# Mutating a nanobody against a Bacillus methyltransferase

The target is a Bacillus methyltransferase, or possibly one domain of it: MNKKSVNVKIGDSVQFRYRHDSSVTLIGSVVNVLTNTIIVDVSDSSNKIPGLENRQLVKLGQFKKICKQDLFLAQ

The starting binder is a nanobody: QLQLVESGGGLVQAGGSMRLSCAASSTNIIYAWGWHRQAPGKQRELVAKIIHKDDIYDDSVKGRFTISRDNTKNTVYLQMNSLKVEDTAVYYCAASPDIDIKYSYWGQGTQVTVSS

Here is the predicted structure of the unmutated complex.
Amino acid sequence: MNKKSVNVKIGDSVQFRYRHDSSVTLIGSVVNVLTNTIIVDVSDSSNKIPGLENRQLVKLGQFKKICKQDLFLAQ
Amino acid sequence: QLQLVESGGGLVQAGGSMRLSCAASSTNIIYAWGWHRQAPGKQRELVAKIIHKDDIYDDSVKGRFTISRDNTKNTVYLQMNSLKVEDTAVYYCAASPDIDIKYSYWGQGTQVTVSS
């Protein structure tokens, strides 16, 4: 249950599915790391999705960390 | 189907500046954008890419070009400064609506011509 198994830090960009509409993918910045969840700031996106809270709670296994170098390789 | 529309190209003298814009028709937020260019007789090549807050540039344009995006308008920009004749090309914007999808959508291109 140690945070050692979660390879994510405050400031990282993460991708996850919006809990109220799984057809919507969100990307935001990690602002807190808890035991089994992270809190992600999605304020860039809140004016495009009605009712979107600026802070999203995301469970372990339900997000993907975005790596800058992998962008070039993913093409 | 995602449609991308570039604007802002044209003729400019070497040393000048130009700003390209590309707007997407999606109602979803687009976090991943790229600018590519194709000079006559050459392969299309990456100029700059942005995902969320992270940007990456080809070495030939670092320090001269800046990519930025505006989520409220679903628009990406390319600010081009200190333009050189070798920057002459058709510039294409690209967007990916979801970074897990390996497929990108492309605009029709806008001509940038840099004269000496």

The site combines target strands bearing Q15 and T25 to S29, helices around D44 and L71, and the loop residues K64 and I66. Numbering runs sequentially along each chain, with no antibody scheme applied. All structures and binding effects here are computed, and none has been tested experimentally.

## I51->P

Binder I51, in CDR2, rests against target I66. What is the expected effect of proline here?

Result: It is expected to diminish binding. No reliable pose emerges, perhaps because proline distorts the CDR2 backbone.

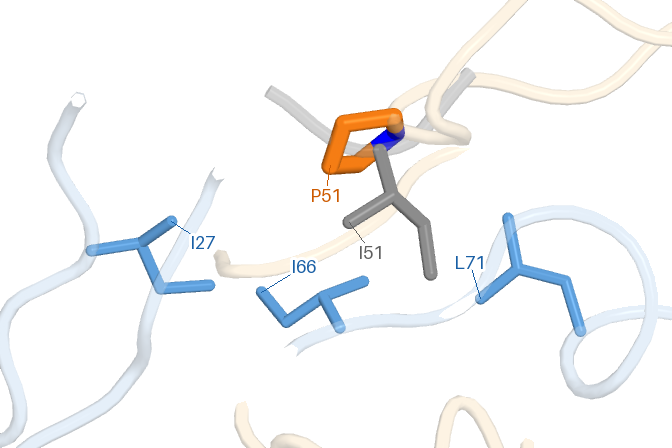
I51->P overlaid on the earlier pose, with the old side chain gray, the new one orange and target I27, I66 and L71 blue. Dashes in these pictures mark polar contacts in a single prediction; the discussion ignores those that don't recur across predictions.

## Y31->D

In CDR1, Y31 contacts target L26 and I27 and hydrogen-bonds to S45 and the I27 backbone. Does aspartate damage the interface?

Result: Yes, predicted binding suffers. The binder cannot be placed with confidence. Aspartate probably lacks both the reach for those bonds and the surface to cover nonpolar neighbors.

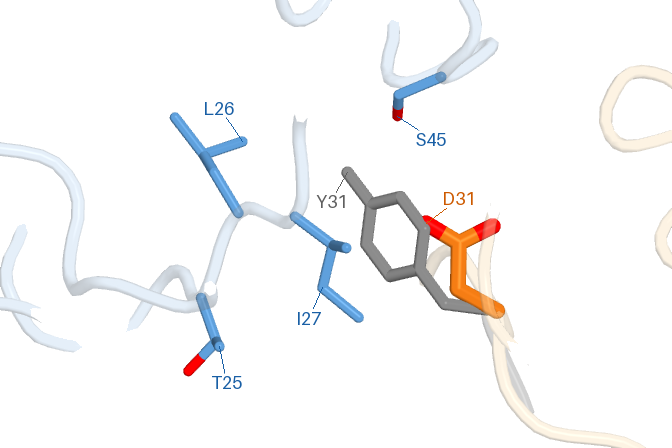
Y31->D beside target T25, L26, I27 and S45.

## I51->V

Valine trims one carbon from binder I51, which touches target I66. Does that make a weaker binder?

Result: No, predicted binding is about unchanged, and I51 stays. In a shifted pose, V51 meets target L71, the binder gains contacts with target A74, and framework R69 loses its salt bridge to target D44. A similar branched hydrocarbon seems tolerable.

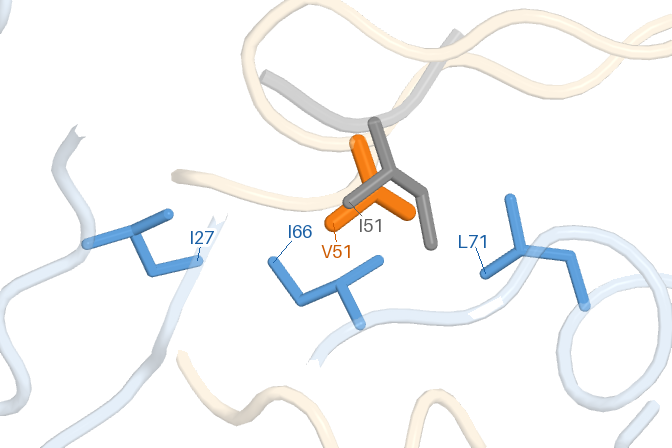
I51->V near target I27, I66 and L71.

## H52->Q

H52 of CDR2 lies against target I27 and G28 and hydrogen-bonds to S29. Does glutamine sacrifice binding strength?

Result: Yes, modeled strength falls, and the pose becomes uncertain. Glutamine can also hydrogen-bond, which suggests that the shape of histidine's ring matters.

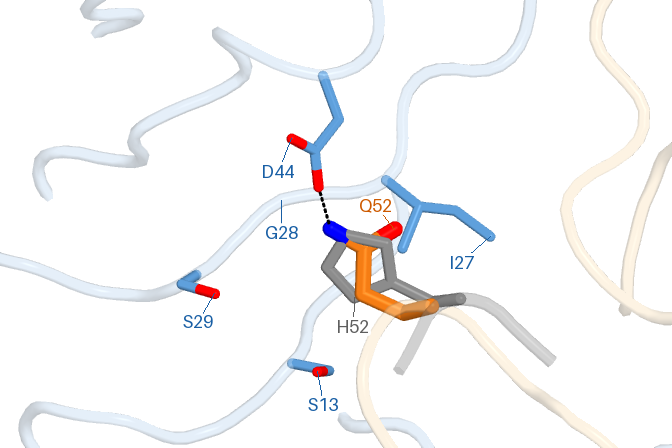
H52->Q near target I27, G28 and S29.

## I29->Y

I29 of CDR1 leans on target S45 and K48. Does the tyrosine variant hold on as well?

Result: No, it is predicted to hold on less well. No convincing complex forms, possibly because the ring crowds the target helix.

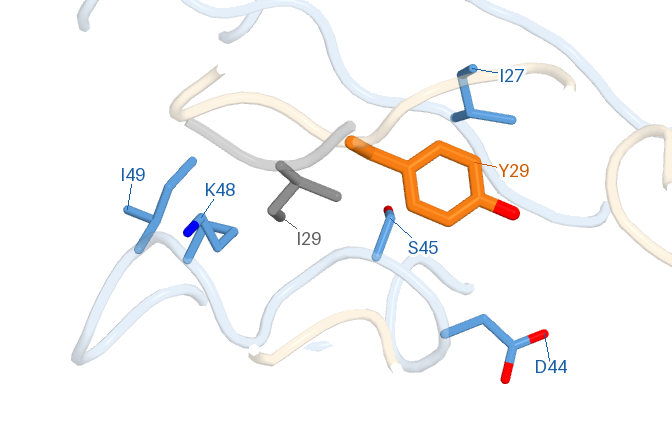
I29->Y beside target S45, K48 and I49.

## I29->W

Tryptophan now replaces binder I29 against target S45 and K48. Where does this variant stand relative to the best design so far?

Result: Behind it in predicted binding, again without a dependable pose. Both aromatic mutations point to limited room here.

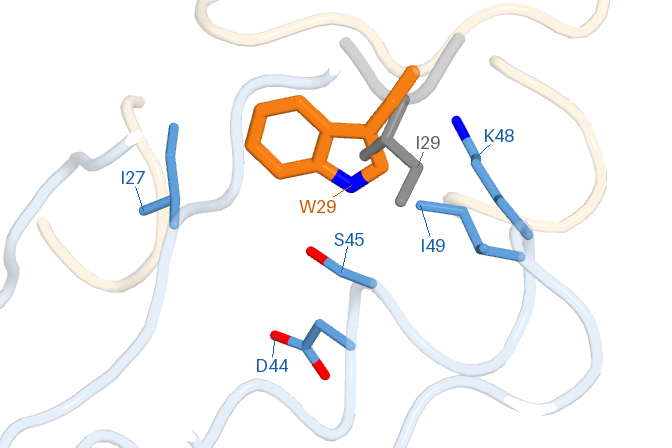
I29->W beside target S45, K48 and I49.

## K49->S

K49 of CDR2 touches target L71 and hydrogen-bonds to its backbone. What effect should serine have?

Result: It is expected to enhance binding and is carried forward. S49 only grazes L71, and the pose shifts. Binder Y31 trades packing against target L26 for T25, I51 gains target I27, and I29 leaves target S45 and K48. Removing a long, charged chain beside a leucine may let the binder settle more comfortably.

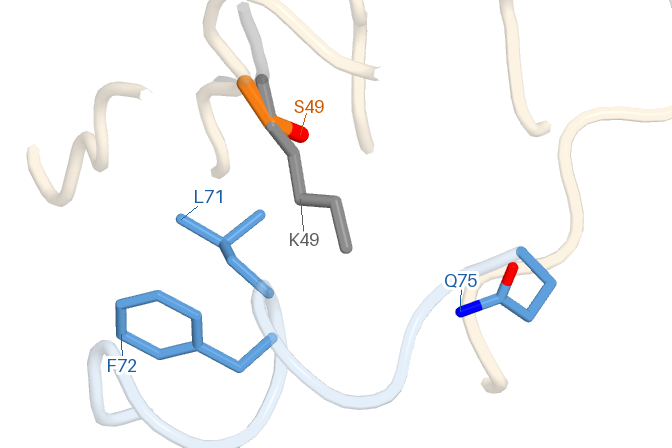
K49->S near target L71, F72 and Q75.

## I51->G

Binder I51 now contacts target I27, I66 and L71. Does glycine harm this interface?

Result: Yes, binding is predicted to suffer. The binder shifts, with G51 scarcely reaching L71. Unlike valine, glycine presumably leaves this hydrophobic space unfilled.

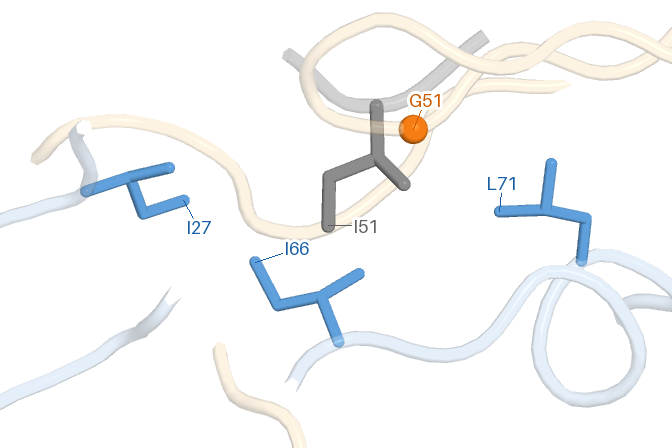
I51->G among target I27, I66 and L71.

## D55->T

D55 of CDR2 holds target K68 through a salt bridge and a backbone hydrogen bond. Does threonine make the binder weaker?

Result: Yes, weaker by prediction. The pose moves, and T55 merely brushes target L71. Losing the charge pair is a plausible cause.

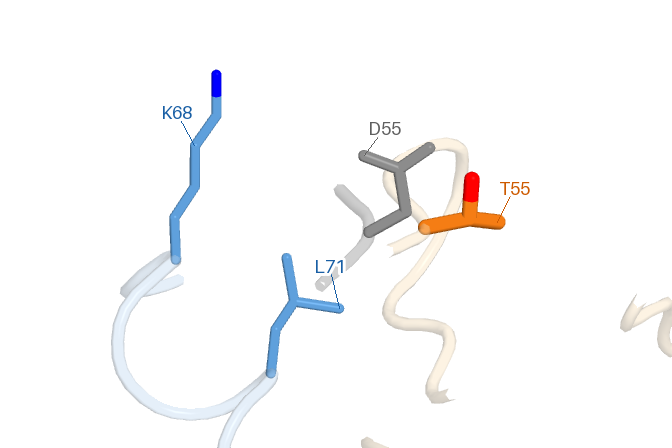
D55->T beside target K68 and L71.

## I56->V

I56 of CDR2 sits against target K68, L71 and F72. Does valine cost binding strength?

Result: Yes, predicted strength drops sharply. V56 keeps only K68, and in the shifted pose binder D55 loses its salt bridge. The smaller side chain apparently cannot cover target L71 and F72.

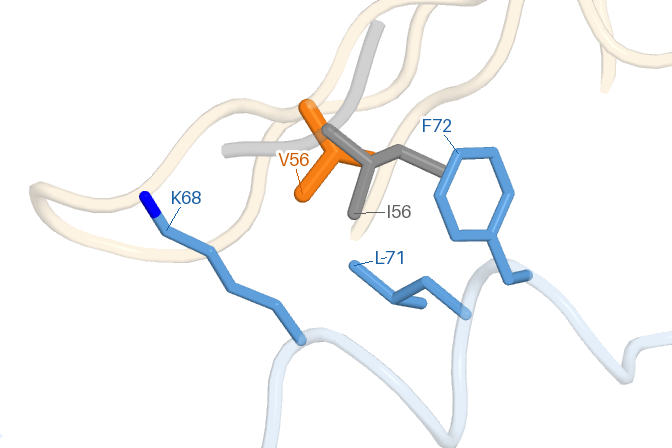
I56->V against target K68, L71 and F72.

## I99->G

In CDR3, I99 covers target Q15, T25 and I27. Does the glycine variant grip the target as well?

Result: No, its modeled grip is far poorer. G99 hardly meets Q15 and I27, and binder I101 loses target L71. Lost packing and a floppier loop could both contribute.

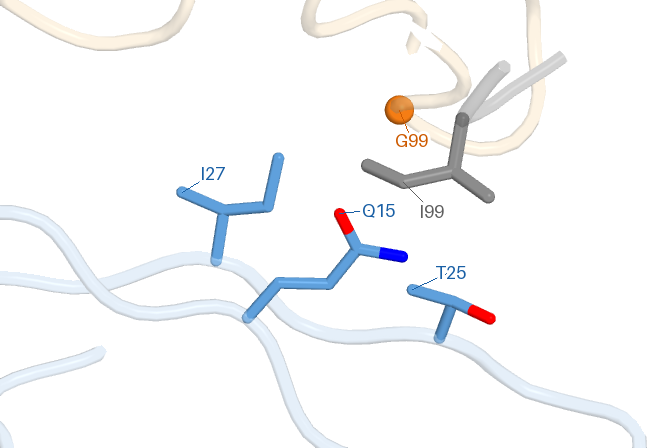
I99->G near target Q15, T25 and I27.

## I56->Y

Tyrosine replaces binder I56 beside target K68, L71 and F72. How does this compare with the best design so far?

Result: It moves ahead in predicted binding and is kept alongside S49. Y56 contacts L71 and F72 but releases K68. As the pose shifts, binder I29 regains target S45 and K48, and Y31 returns to target L26. A broad ring plausibly suits the nonpolar patch that valine misses.

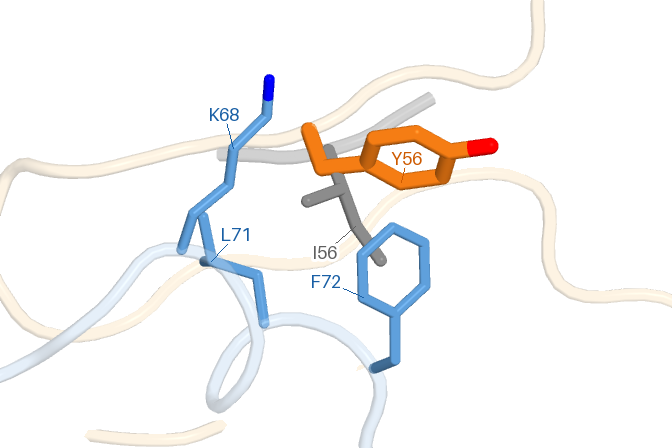
I56->Y against target K68, L71 and F72.

## N28->G

N28 of CDR1 makes only glancing contact with target S23. What is glycine expected to do?

Result: It is expected to diminish binding greatly. The G28 backbone bonds to target K48, but binder D98 loses its salt bridge to target R17, and binder N71 and S104 lose bonds to the target backbone. N28's own contact does not explain this; it may support the loop's shape.

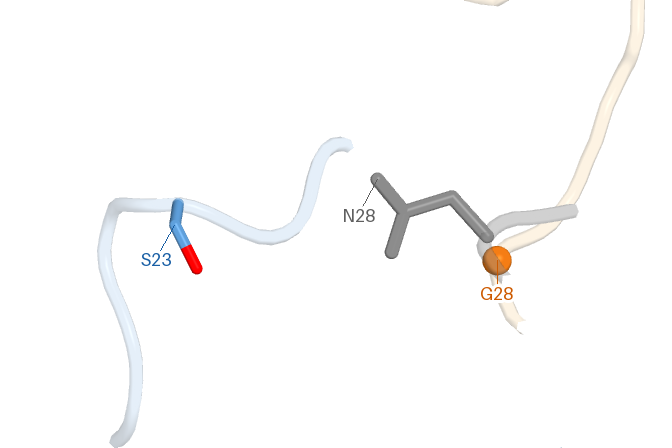
N28->G near target S23.

## D54->L

D54 of CDR2 hydrogen-bonds to target S13 and touches L71. Does leucine damage the interface?

Result: No, predicted binding holds about level, and D54 stays. L54 keeps the L71 contact, while binder H52 switches its hydrogen bond from target S29 to S13, perhaps compensating.

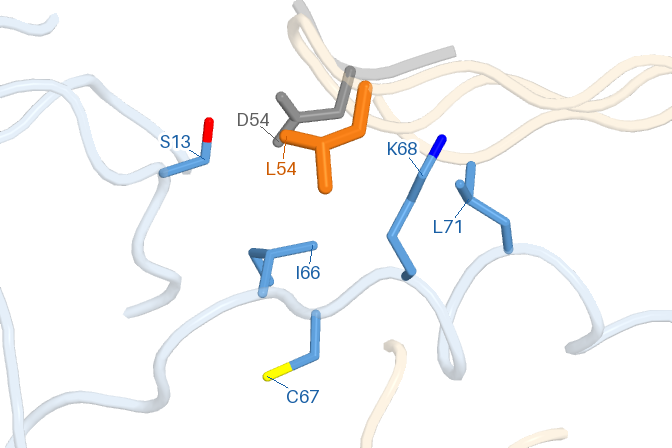
D54->L near target S13, K68 and L71.

## H52->T

Binder H52 contacts target I27 and G28 and now hydrogen-bonds to both S29 and D44. Does threonine weaken binding?

Result: Yes, computed binding is far weaker, with no trustworthy pose. Like glutamine, threonine probably cannot reproduce the ring's combination of packing and polar bonds.

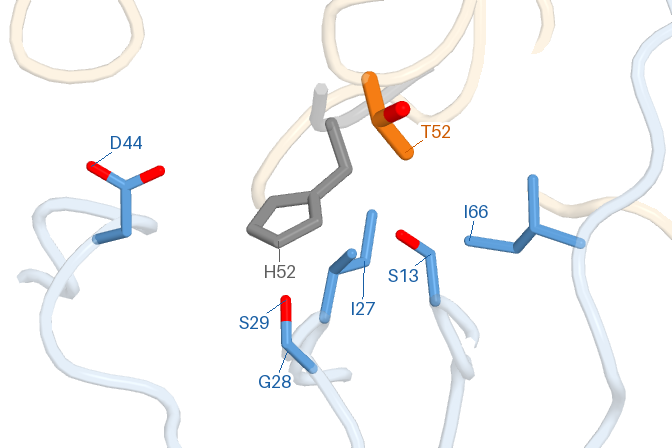
H52->T near target I27, G28, S29 and D44.

## I51->W + I99->F

Binder I51 contacts target I66, D70 and L71. Binder I99 touches target Q15, K64 and I66, and its backbone bonds to Q15. Do two aromatic replacements sacrifice strength?

Result: Yes, the predicted loss is large, and the binder's placement is uncertain. Crowding around target I66 is plausible, but the effects of the two mutations cannot be separated.

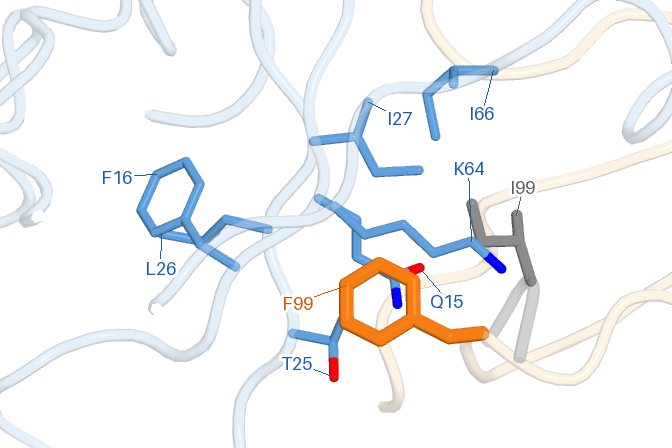
I99->F from the double variant, overlaid on the earlier pose near target Q15, K64 and I66.

## A32->V + D98->N

A32 of CDR1 touches target L73, while D98 of CDR3 hydrogen-bonds to target Q15 and forms a salt bridge with R17. Does the double variant hold on as well?

Result: Yes, it is predicted to hold on even better, and both mutations are kept. V32 has no persistent target contact, N98 lies against target Q15 and T25, and binder D100 gains a hydrogen bond to Q15. These contacts do not clearly explain a gain despite the lost salt bridge, and neither mutation can be credited alone.

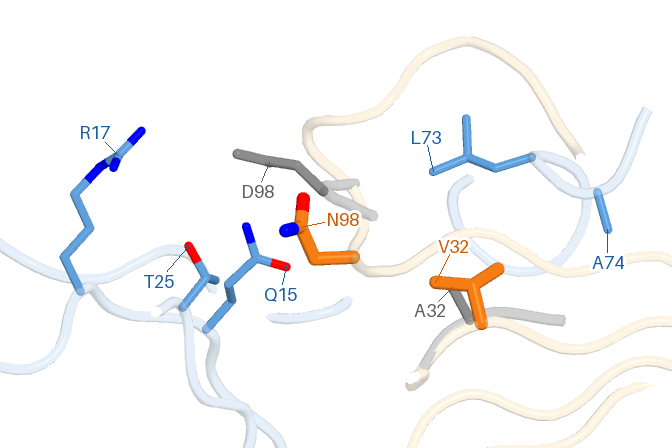
A32->V + D98->N near target Q15, R17, T25 and L73.

## K49->S + I56->Y + A32->V + D98->N

The best design overall carries these mutations and is predicted to bind far better than the start: QLQLVESGGGLVQAGGSMRLSCAASSTNIIYVWGWHRQAPGKQRELVASIIHKDDYYDDSVKGRFTISRDNTKNTVYLQMNSLKVEDTAVYYCAASPNIDIKYSYWGQGTQVTVSS

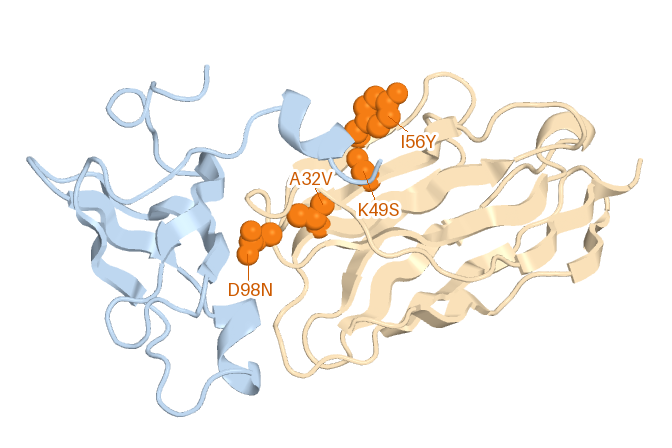
The final complex, with the target pale blue, the binder pale orange and side chains that differ from the start as orange spheres.

In this confidently modeled interface, binder Y31 and H52 combine packing with hydrogen bonds around target I27, and the predictions favor keeping both rings. They also favor branched hydrocarbons at binder positions 29, 51 and 99, a small serine at 49, and tyrosine at 56 over target L71 and F72. Binder R69 and D100 add salt bridges to target D44 and K64. Binder N28 and D55 are worth retaining, position 54 tolerates leucine, and V32 and N98 are supported only as a pair.

The predictions argue against glycine at binder positions 28, 51 or 99, proline at 51, aspartate at 31, large aromatics at 29 or jointly at 51 and 99, and shortening the side chain at 56.